The starting design was an antibody Fv directed at a DUF1161 domain-containing protein from Pseudomonadota. Every structure and outcome described here came from computation, and none from measurement.

Target: MRKLLLVLIPCGAAFAGSLDMSTLACKNLKINSATTLSDIQNNCVIKKQETAKGLYEVEFVNDATKKEVTCSFPSNDPKALLNSCK

Starting design: VH: QVQLVQSGAEVKKPGASVKVSCKASGYTFTDYLINWVRQAPGQGLEWMGWINPELGNTNYAQKVQGRVTMTADTSTSTAYMDLRSLRSDDTAVYYCARLPMRTGGGSSPGLDVWGQGTTVTVSS VL: DIVMTQTPLSLSVTPGQPASISCKSSQSLLNSNGKNKLYWYLQKPGQPPQLLIYEASNRFSGVPDRFSGSGSGTDFTLKISRVEAEDVGIYYCMQDKDDPSTFGQGTKVEIK

Backbone model:
Amino acid sequence: MRKLLLVLIPCGAAFAGSLDMSTLACKNLKINSATTLSDIQNNCVIKKQETAKGLYEVEFVNDATKKEVTCSFPSNDPKALLNSCK
Amino acid sequence: QVQLVQSGAEVKKPGASVKVSCKASGYTFTDYLINWVRQAPGQGLEWMGWINPELGNTNYAQKVQGRVTMTADTSTSTAYMDLRSLRSDDTAVYYCARLPMRTGGGSSPGLDVWGQGTTVTVSS
Amino acid sequence: DIVMTQTPLSLSVTPGQPASISCKSSQSLLNSNGKNKLYWYLQKPGQPPQLLIYEASNRFSGVPDRFSGSGSGTDFTLKISRVEAEDVGIYYCMQDKDDPSTFGQGTKVEIK
């Protein structure tokens, strides 16, 4: 019988195609892998929100650059954790 | 121990500029936004804007947009507010105040430490 | 901009008596996480403002328990159960839900 090896990816690691989250902020909210959907919705200037490709996507203004970024979440649950940003 | 110490009083003529400094001590300067709030004589409090000292980005109140520049020097833990094209209605006490950065749904205590204020008088 | 309206604008209080200050906002200050972005400050004579209450009902560190905040959405109240001489000054409510942050007009509290 082969043992199933569970490989844990370290928390906070950026995935391929992701922005560096260290430069993402909305006023006094720092955005990282522990950020929830409600954190973005309550603290950022939202431009667009929609389900796309099985993810919930939120487009908002990054206060550090004044440019829009899009971050994805597994669902529209207010407690859903940030997946990635582009 | 935590404190914000501001530069001294200024007297200016209309059309001049003023630059107020706000030196932070007793805490990690880049863990807080610096807000600027002013108070005209006998009047209430008016928010002017904030700066993120780590990233350098700002947001300004519409009333002063185009005339104000907020900066921060992390090597000296000092924030600055530069107000140009001064008018008599810019006469006020100018305060700096810190706002904690947050990483999520924790408490947000608001403007918890204020500078002592800087009186700016604009008169002909 | 969110307009903050305080009533009354002035209070004259006998020492040891209660005081109550109302603050109303033109828009709800309640976030979807159940927090109200409403703050109370006291400006004592000749001093900068100091934080009393954060997020509508939480006393800031070192603030005496005779101060209490309540309310939600658009209607908020600051109460002082027994006014003392050191409580003299101007009380401001502030919202920090949206930029620009905005303050009420202030309520002057004095001892008679």
């Amino acid at each position: 019988m082969r043992k199933l090896l569970l490989v844990l990816i370290p928390c906070g690691a950026a995935f391929a195609g992701s922005l560096d989250m260290s430069t993402l902020a909305c006023k006094n909210l720092k955005i990282n892998s522990a950020t929830t959907l409600s954190d973005i919705q309550n603290n950022c200037v939202i431009k667009k929100q929609e389900t796309a490709k099985g993810l919930y996507e939120v487009e908002f203004v990054n206060d550090a650059t004044k440019k829009e970024v899009t971050c994805s979440f597994p669902s529209n649950d207010p407690k859903a954790l940030l997946n990635s940003c582009k | 121990q935590v404190q914000l110490v501001q530069s001294g009083a200024e007297v200016k003529k209309p059309g001049a500029s003023v630059k107020v400094s706000c030196k932070a001590s007793g805490y990690t300067f880049t863990d807080y936004l610096i807000n600027w709030v002013r108070q005209a004589p006998g009047q209430g409090l008016e928010w002017m804007g904030w700066i993120n000292p780590e990233l350098g980005n700002t947001n300004y109140a519409q009333k002063v947009q185009g005339r104000v520049t907020m900066t921060a020097d992390t090597s000296t833990s000092t924030a600055y507010m530069d107000l140009r094209s001064l008018r008599s209605d810019d006469t006020a006490v100018y305060y700096c105040a810190r706002l904690p950065m947050r990483t999520g749904g924790g408490s947000s205590p608001g403007l918890d430490v204020w500078g002592q204020g800087t009186t700016v008088t604009v008169s002909s | 901009d969110i307009v903050m309206t305080q009533t009354p604008l002035s209070l004259s209080v006998t020492p040891g008596q209660p005081a109550s200050i109302s603050c109303k906002s033109s828009q709800s200050l309640l976030n979807s996480n159940g927090k109200n972005k409403l703050y109370w400050y006291l400006q004592k004579p000749g001093q900068p403002p100091q934080l009393l209450i954060y997020e509508a009902s939480n006393r800031f560190s070192g603030v005496p328990d005779r101060f209490s905040g309540s309310g939600s959405g658009t209607d908020f109240t600051l109460k002082i159960s027994r006014v003392e001489a050191e409580d003299v000054g101007i009380y401001y409510c502030m919202q920090d839900k949206d930029d620009p942050s905005t303050f009420g007009q202030g309520t002057k509290v004095e001892i008679k």

Residues are numbered sequentially along each chain. The Fv sat mainly over a target loop running from K27 to K30. In CDR-H3, the backbone of VH R102 hydrogen-bonded to the backbone of target N28 and K30, and that of VH P100 bonded to N28. VH L99, M101 and T103 packed against the same stretch. Target K27 lay against VH L33 and W50 and formed salt bridges with VL D96 and D99, while target K30 paired with VH E54.

Farther out, VH W50 and N57 met the target loop around D63, and the backbone of VH T58 hydrogen-bonded to target K66. VL N31 and S32 met target N42 on a helix. This design served as the first running best.

The first variant carried VH R102T, and predicted binding improved over the running best. The arginine in CDR-H3 had hydrogen-bonded to target N43. Threonine gave up that bond but kept the backbone pairing with target N28 and K30, and K30 switched its salt bridge from VH E54 to VH D31. A threonine branches at its beta carbon and tends to favor an extended backbone, so it may have supported the pairing better than a long, flexible arginine. Removing a positive charge near two target lysines could also have helped. The mutation was carried forward.

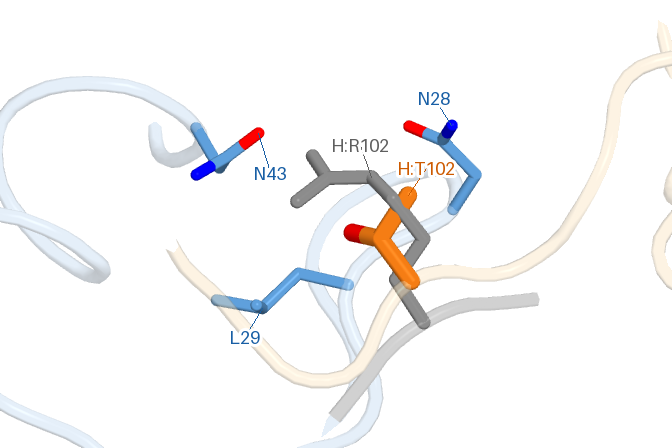
VH R102T beside target N28, L29 and N43, with the old side chain in gray, the new one in orange and target residues in blue. Each close-up shows one of several predicted models, with close polar atoms joined by dashes; the text counts only contacts that most of the models share.

Relative to the running best, VH L33Y was predicted to strongly disfavor complex formation. The leucine in CDR-H1 had rested against target K27 and N28. Tyrosine still touched K27 but left N28, reaching instead to target D63 and hydrogen-bonding to it, and the Fv adopted a different pose. The ring was probably too large for the space that leucine filled. A new hydrogen bond can be a poor bargain if the whole binder has to move.

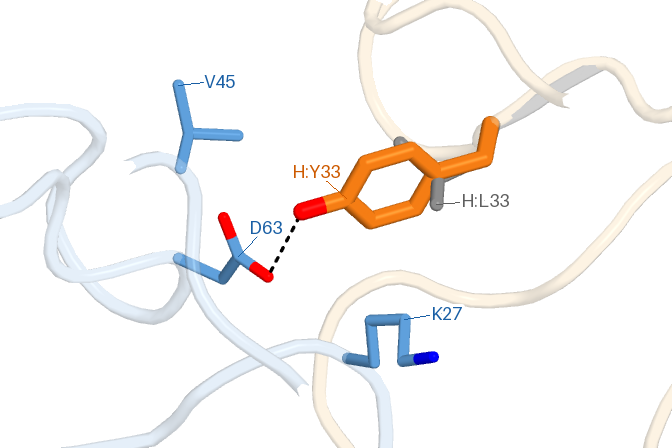
VH L33Y with target K27, V45 and D63, the old binder laid onto the new pose.

With VH P100T, the modelled interface was far worse than that of the running best. Both proline and threonine made a backbone hydrogen bond to target N28, so the contacts did not explain the drop. One possibility is that proline, whose ring restricts the backbone, held CDR-H3 in a shape suited to the target loop.

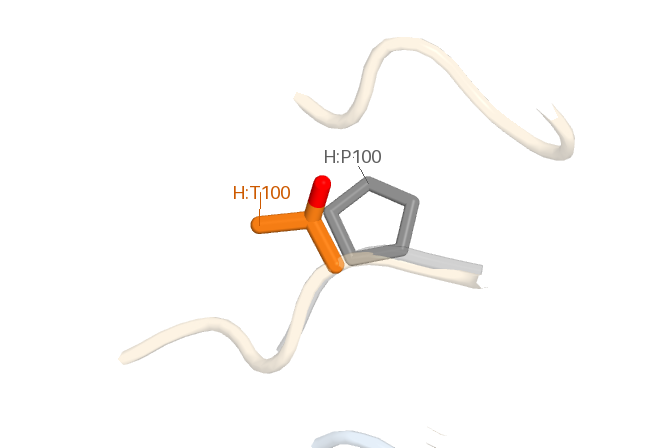
VH P100T, with no target residue close enough to be drawn.

The next variant combined VH L111I with VL S32T, and the prediction was enhanced binding. Position 111 in CDR-H3 had no steady contact with the target as either leucine or isoleucine. In CDR-L1, threonine kept both hydrogen bonds that serine had made to target N42, one of them through the binder's backbone. The contacts therefore offered no explanation. Each mutation introduced a beta-branched side chain, which might have steadied its loop, but neither was tested alone and the gain belonged to the pair. Both were carried forward.

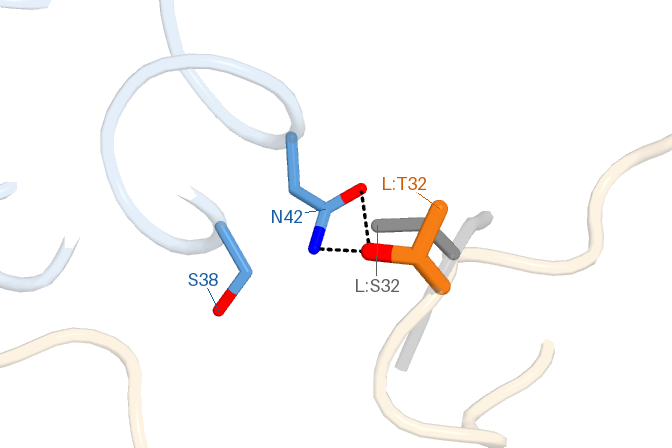
VL S32T beside target S38 and N42.

For VH N57Y, predicted target engagement was improved relative to the running best. The asparagine in CDR-H2 had lain against target D63 and A64 and hydrogen-bonded to the backbone of D63. Tyrosine kept the packing on both residues, extended it to target A25, and bonded to the backbone of target K27 instead. It thus spanned two target loops. Alanines leave small, exposed nonpolar surfaces that a flat ring can cover, and the tyrosine hydroxyl can find a polar partner beyond them, which plausibly accounted for the gain. Y57 joined the running best.

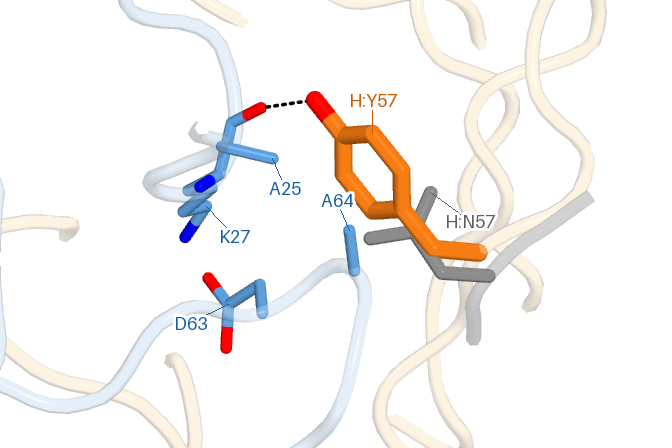
VH N57Y with target A25, K27, D63 and A64.

With VH G104D, computed binding deteriorated versus the running best. The glycine in CDR-H3 had only grazed target L29 and D39, and aspartate kept just the faint contact with D39. Placing two carboxylates near each other may have been unfavorable. The loop may also have needed glycine itself, which can adopt backbone angles that other residues find costly.

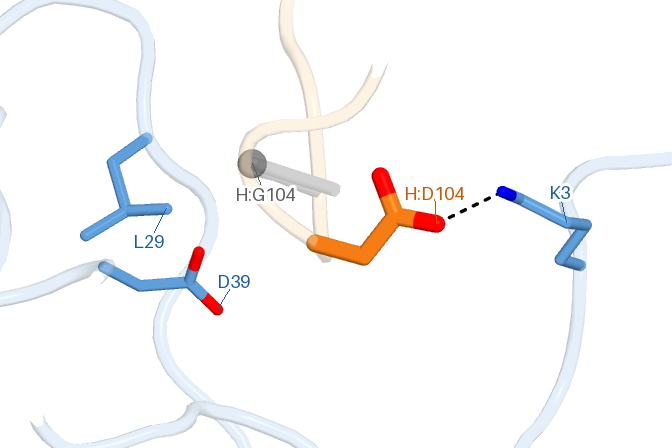
VH G104D with target K3, L29 and D39.

VH T102E appeared in the model to disfavor complex formation relative to the running best. By this stage the threonine packed against target N28 in addition to pairing with the backbone of N28 and K30. Glutamate preserved the pairing but replaced the packing with a hydrogen bond to N28, and it found no salt bridge. Like the original arginine, it was long and charged, and both fared worse than threonine. That suggested a preference for a compact, neutral side chain over a charge of either sign.

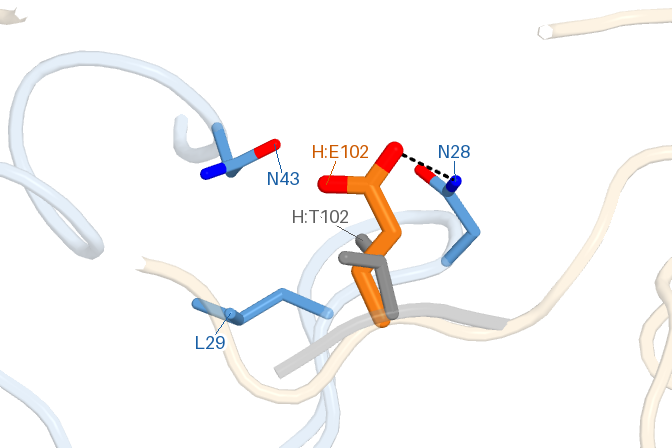
VH T102E beside target N28, L29 and N43.

The interface predicted for VH M101H was far worse than that of the running best. Methionine in CDR-H3 had lain along target N28 and K30. Histidine lost both packing contacts and made only a hydrogen bond to the backbone of N28. A flexible, nonpolar methionine can mold itself to the hydrocarbon stem of a lysine, and a rigid, polar ring was probably a poor substitute.

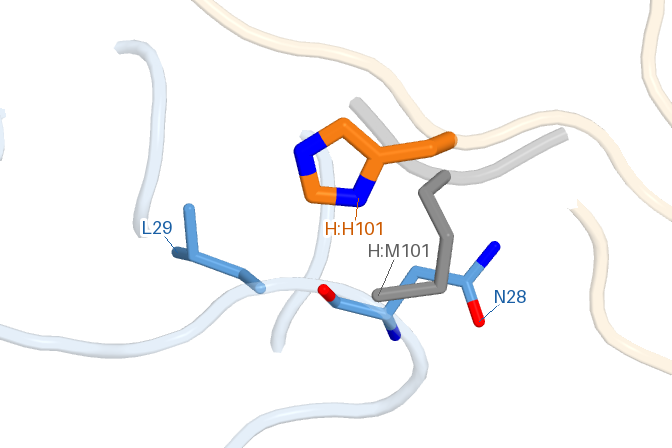
VH M101H with target N28 and L29, the old binder laid onto the new pose.

For VH Y57E, the prediction was sharply reduced binding. Of the tyrosine's contacts with target A25, K27, D63 and A64, glutamate retained only the packing on A64. It no longer bridged the two loops, and its negative charge may have been unwelcome near target D63. Taken with the earlier asparagine, this pointed to broad, uncharged coverage as the useful property at this position.

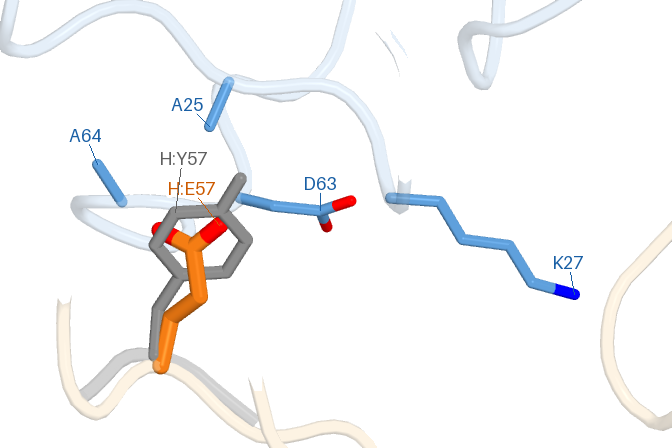
VH Y57E with target A25, K27, D63 and A64.

VH G104R left modelled target engagement reduced relative to the running best. Arginine brushed target L29 and D39, as glycine had, and also target A34. It formed no salt bridge with D39 despite carrying the opposite charge, and the return of the bridge between VH E54 and target K30 did not rescue the variant. Since aspartate and arginine had both done worse than glycine, charge repulsion could not be the whole explanation. A need for backbone freedom or for open space fitted both results.

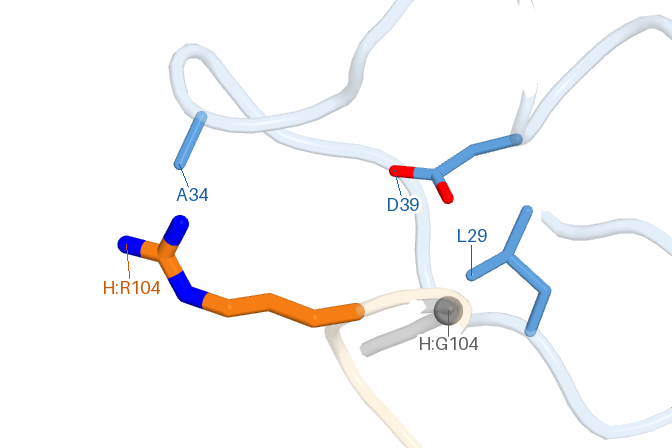
VH G104R with target L29, A34 and D39.

With VH W50Y, predicted binding held roughly steady versus the running best. Tryptophan in CDR-H2 had packed against target K27 and D63, whereas the smaller tyrosine touched only K27. An aromatic face against that lysine seemed to be enough, with the D63 contact adding little. As the variant brought no clear gain, W50 stayed.

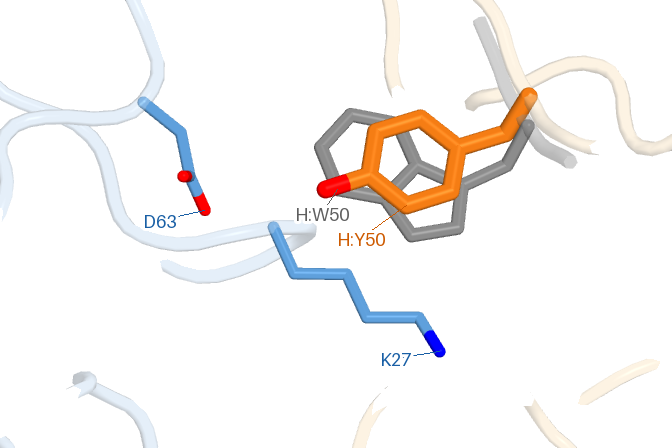
VH W50Y beside target K27 and D63.

Relative to the running best, VH P100D was computed to strongly disfavor complex formation. Proline had supplied a backbone hydrogen bond to target N28, but the aspartate variant could not be placed on the target with confidence, so its contacts could not be read. Two different replacements had now failed badly here, consistent with proline setting the shape of CDR-H3.

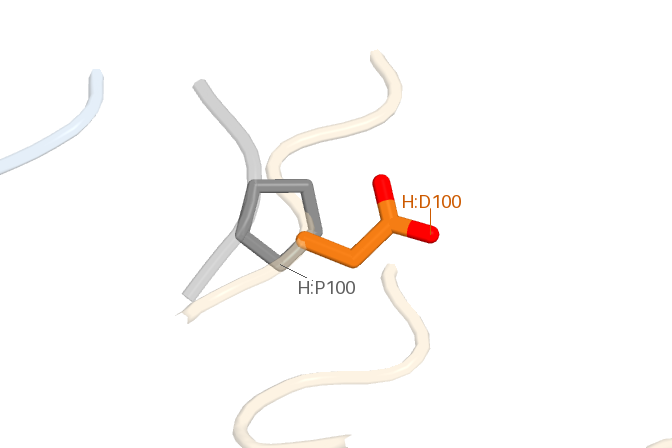
VH P100D laid onto the earlier design's pose, with no target residue close enough to be drawn.

Pairing VH L33N with VH T102Y gave a predicted interface worse than that of the running best. Asparagine at 33 still touched target N28 but exchanged the leucine's packing on K27 for a hydrogen bond to that residue's backbone. Tyrosine at 102 kept the threonine's backbone pairing and N28 packing, and added packing on target L29 and a hydrogen bond to target N43. Elsewhere, VH E54 regained its salt bridge with target K30, while VL D99 stopped packing against K27. Thinner cover around K27 may have outweighed the added contacts, although the loss could not be assigned to either mutation.

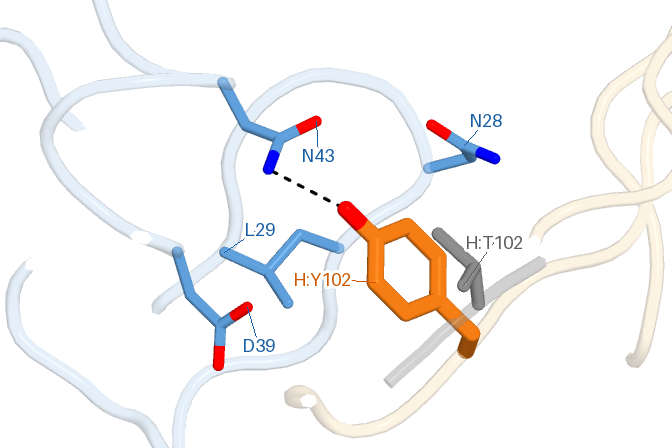
VH T102Y with target N28, L29, D39 and N43.

Another variant joined VH L33I with VH L99I, and the prediction was reduced binding. Isoleucine at 33 packed against target K27 and N28, as leucine had. At 99 in CDR-H3, the leucine's packing on N28 gave way to glancing contacts with K27 and N28. VH T102 picked up target L29, and VL D99 again lost its packing on K27. Isoleucine is as large as leucine but branches closer to the backbone, so the result suggested that shape mattered here as well as hydrophobicity. The share of each mutation remained unknown.

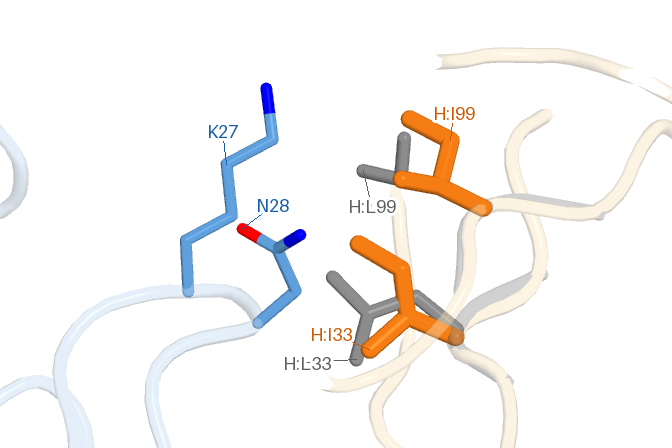
VH L33I and VH L99I beside target K27 and N28.

For VL S101T, predicted target engagement was comparable to that of the running best. Serine and threonine at this CDR-L3 position both made only slight contact with target K27, so the extra methyl group apparently had little to gain or disturb. The serine was retained.

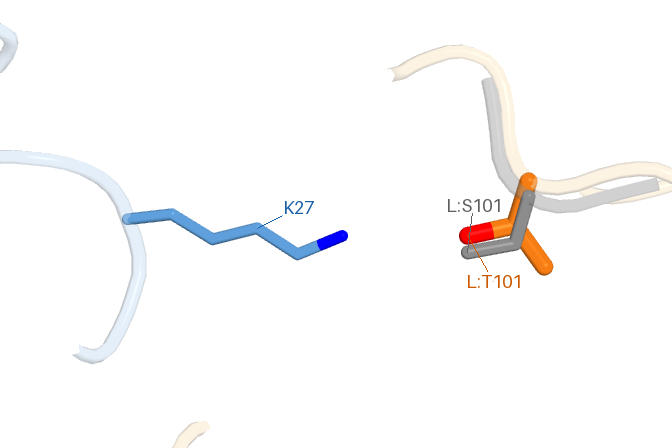
VL S101T beside target K27.

With VH L33T and VH T103F together, modelled binding deteriorated greatly versus the running best. L33 had packed against target K27 and N28, and T103 in CDR-H3 against target K30, but the variant yielded no reliable pose. Shrinking one side chain could have left a gap, and enlarging the other could have crowded K30. Neither idea could be checked, nor could the two effects be separated.

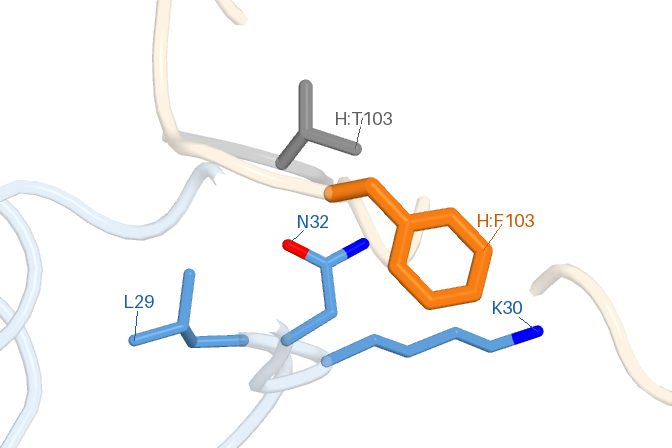
VH T103F with target L29, K30 and N32.

VH G104Y was predicted to disfavor complex formation relative to the running best. Tyrosine packed against target A34 in place of the glycine's faint contacts with target L29 and D39. Acidic, basic and aromatic side chains had all done worse here, even though the aromatic one found a surface to rest on. The simplest inference was that glycine served the conformation of the loop more than any contact.

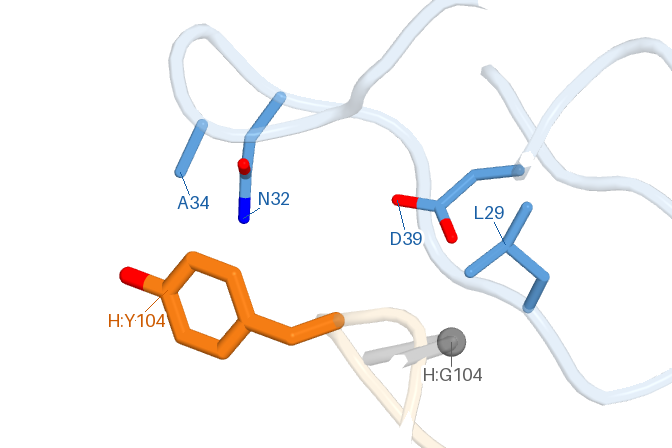
VH G104Y with target L29, N32, A34 and D39.

The best design overall carried VH N57Y, R102T and L111I together with VL S32T. Its predicted binding was far better than that of the starting design, and its interface was modelled with confidence.

Final design: VH: QVQLVQSGAEVKKPGASVKVSCKASGYTFTDYLINWVRQAPGQGLEWMGWINPELGYTNYAQKVQGRVTMTADTSTSTAYMDLRSLRSDDTAVYYCARLPMTTGGGSSPGIDVWGQGTTVTVSS VL: DIVMTQTPLSLSVTPGQPASISCKSSQSLLNTNGKNKLYWYLQKPGQPPQLLIYEASNRFSGVPDRFSGSGSGTDFTLKISRVEAEDVGIYYCMQDKDDPSTFGQGTKVEIK

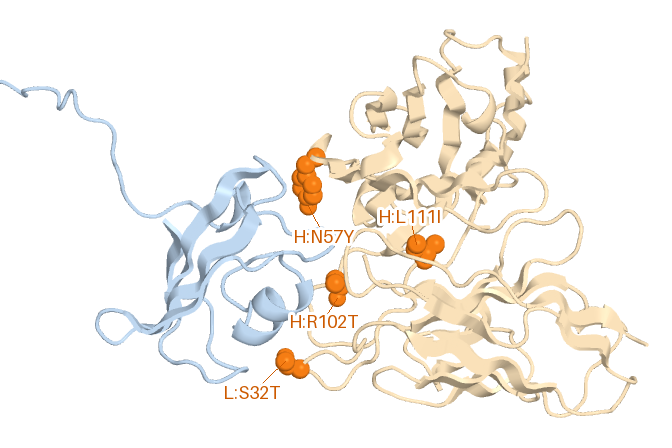
The whole final complex, with the target in pale blue, the binder in pale orange and the side chains that differ from the start as orange spheres.

Taken together, the predictions favored a binder that paired with the backbone of target N28 and K30 and packed closely around K27 and N28. In CDR-H3, that meant proline at VH 100, a flexible nonpolar methionine at 101, a compact neutral threonine at 102 and glycine at 104. Leucines at VH 33 and 99 and threonine at VH 103 completed the packing, although among these only position 33 was tested alone. Target K27 was best served by an aromatic residue at VH 50, either tryptophan or tyrosine, and it kept its salt bridges to VL D96 and D99, which were never varied. Tyrosine at VH 57 was favored for linking the target's A25 and K27 to its D63 and A64. VL T32 maintained the hydrogen bonds to target N42, but was favored only as a pair with VH I111.

The predictions argued against a bulky ring at VH 33, a charge at VH 102, an acid at VH 57, a polar ring at VH 101, and replacing VH P100 or G104. Extra hydrogen bonds and salt bridges were no guarantee of improvement, especially when they came at the expense of close packing on the target loop.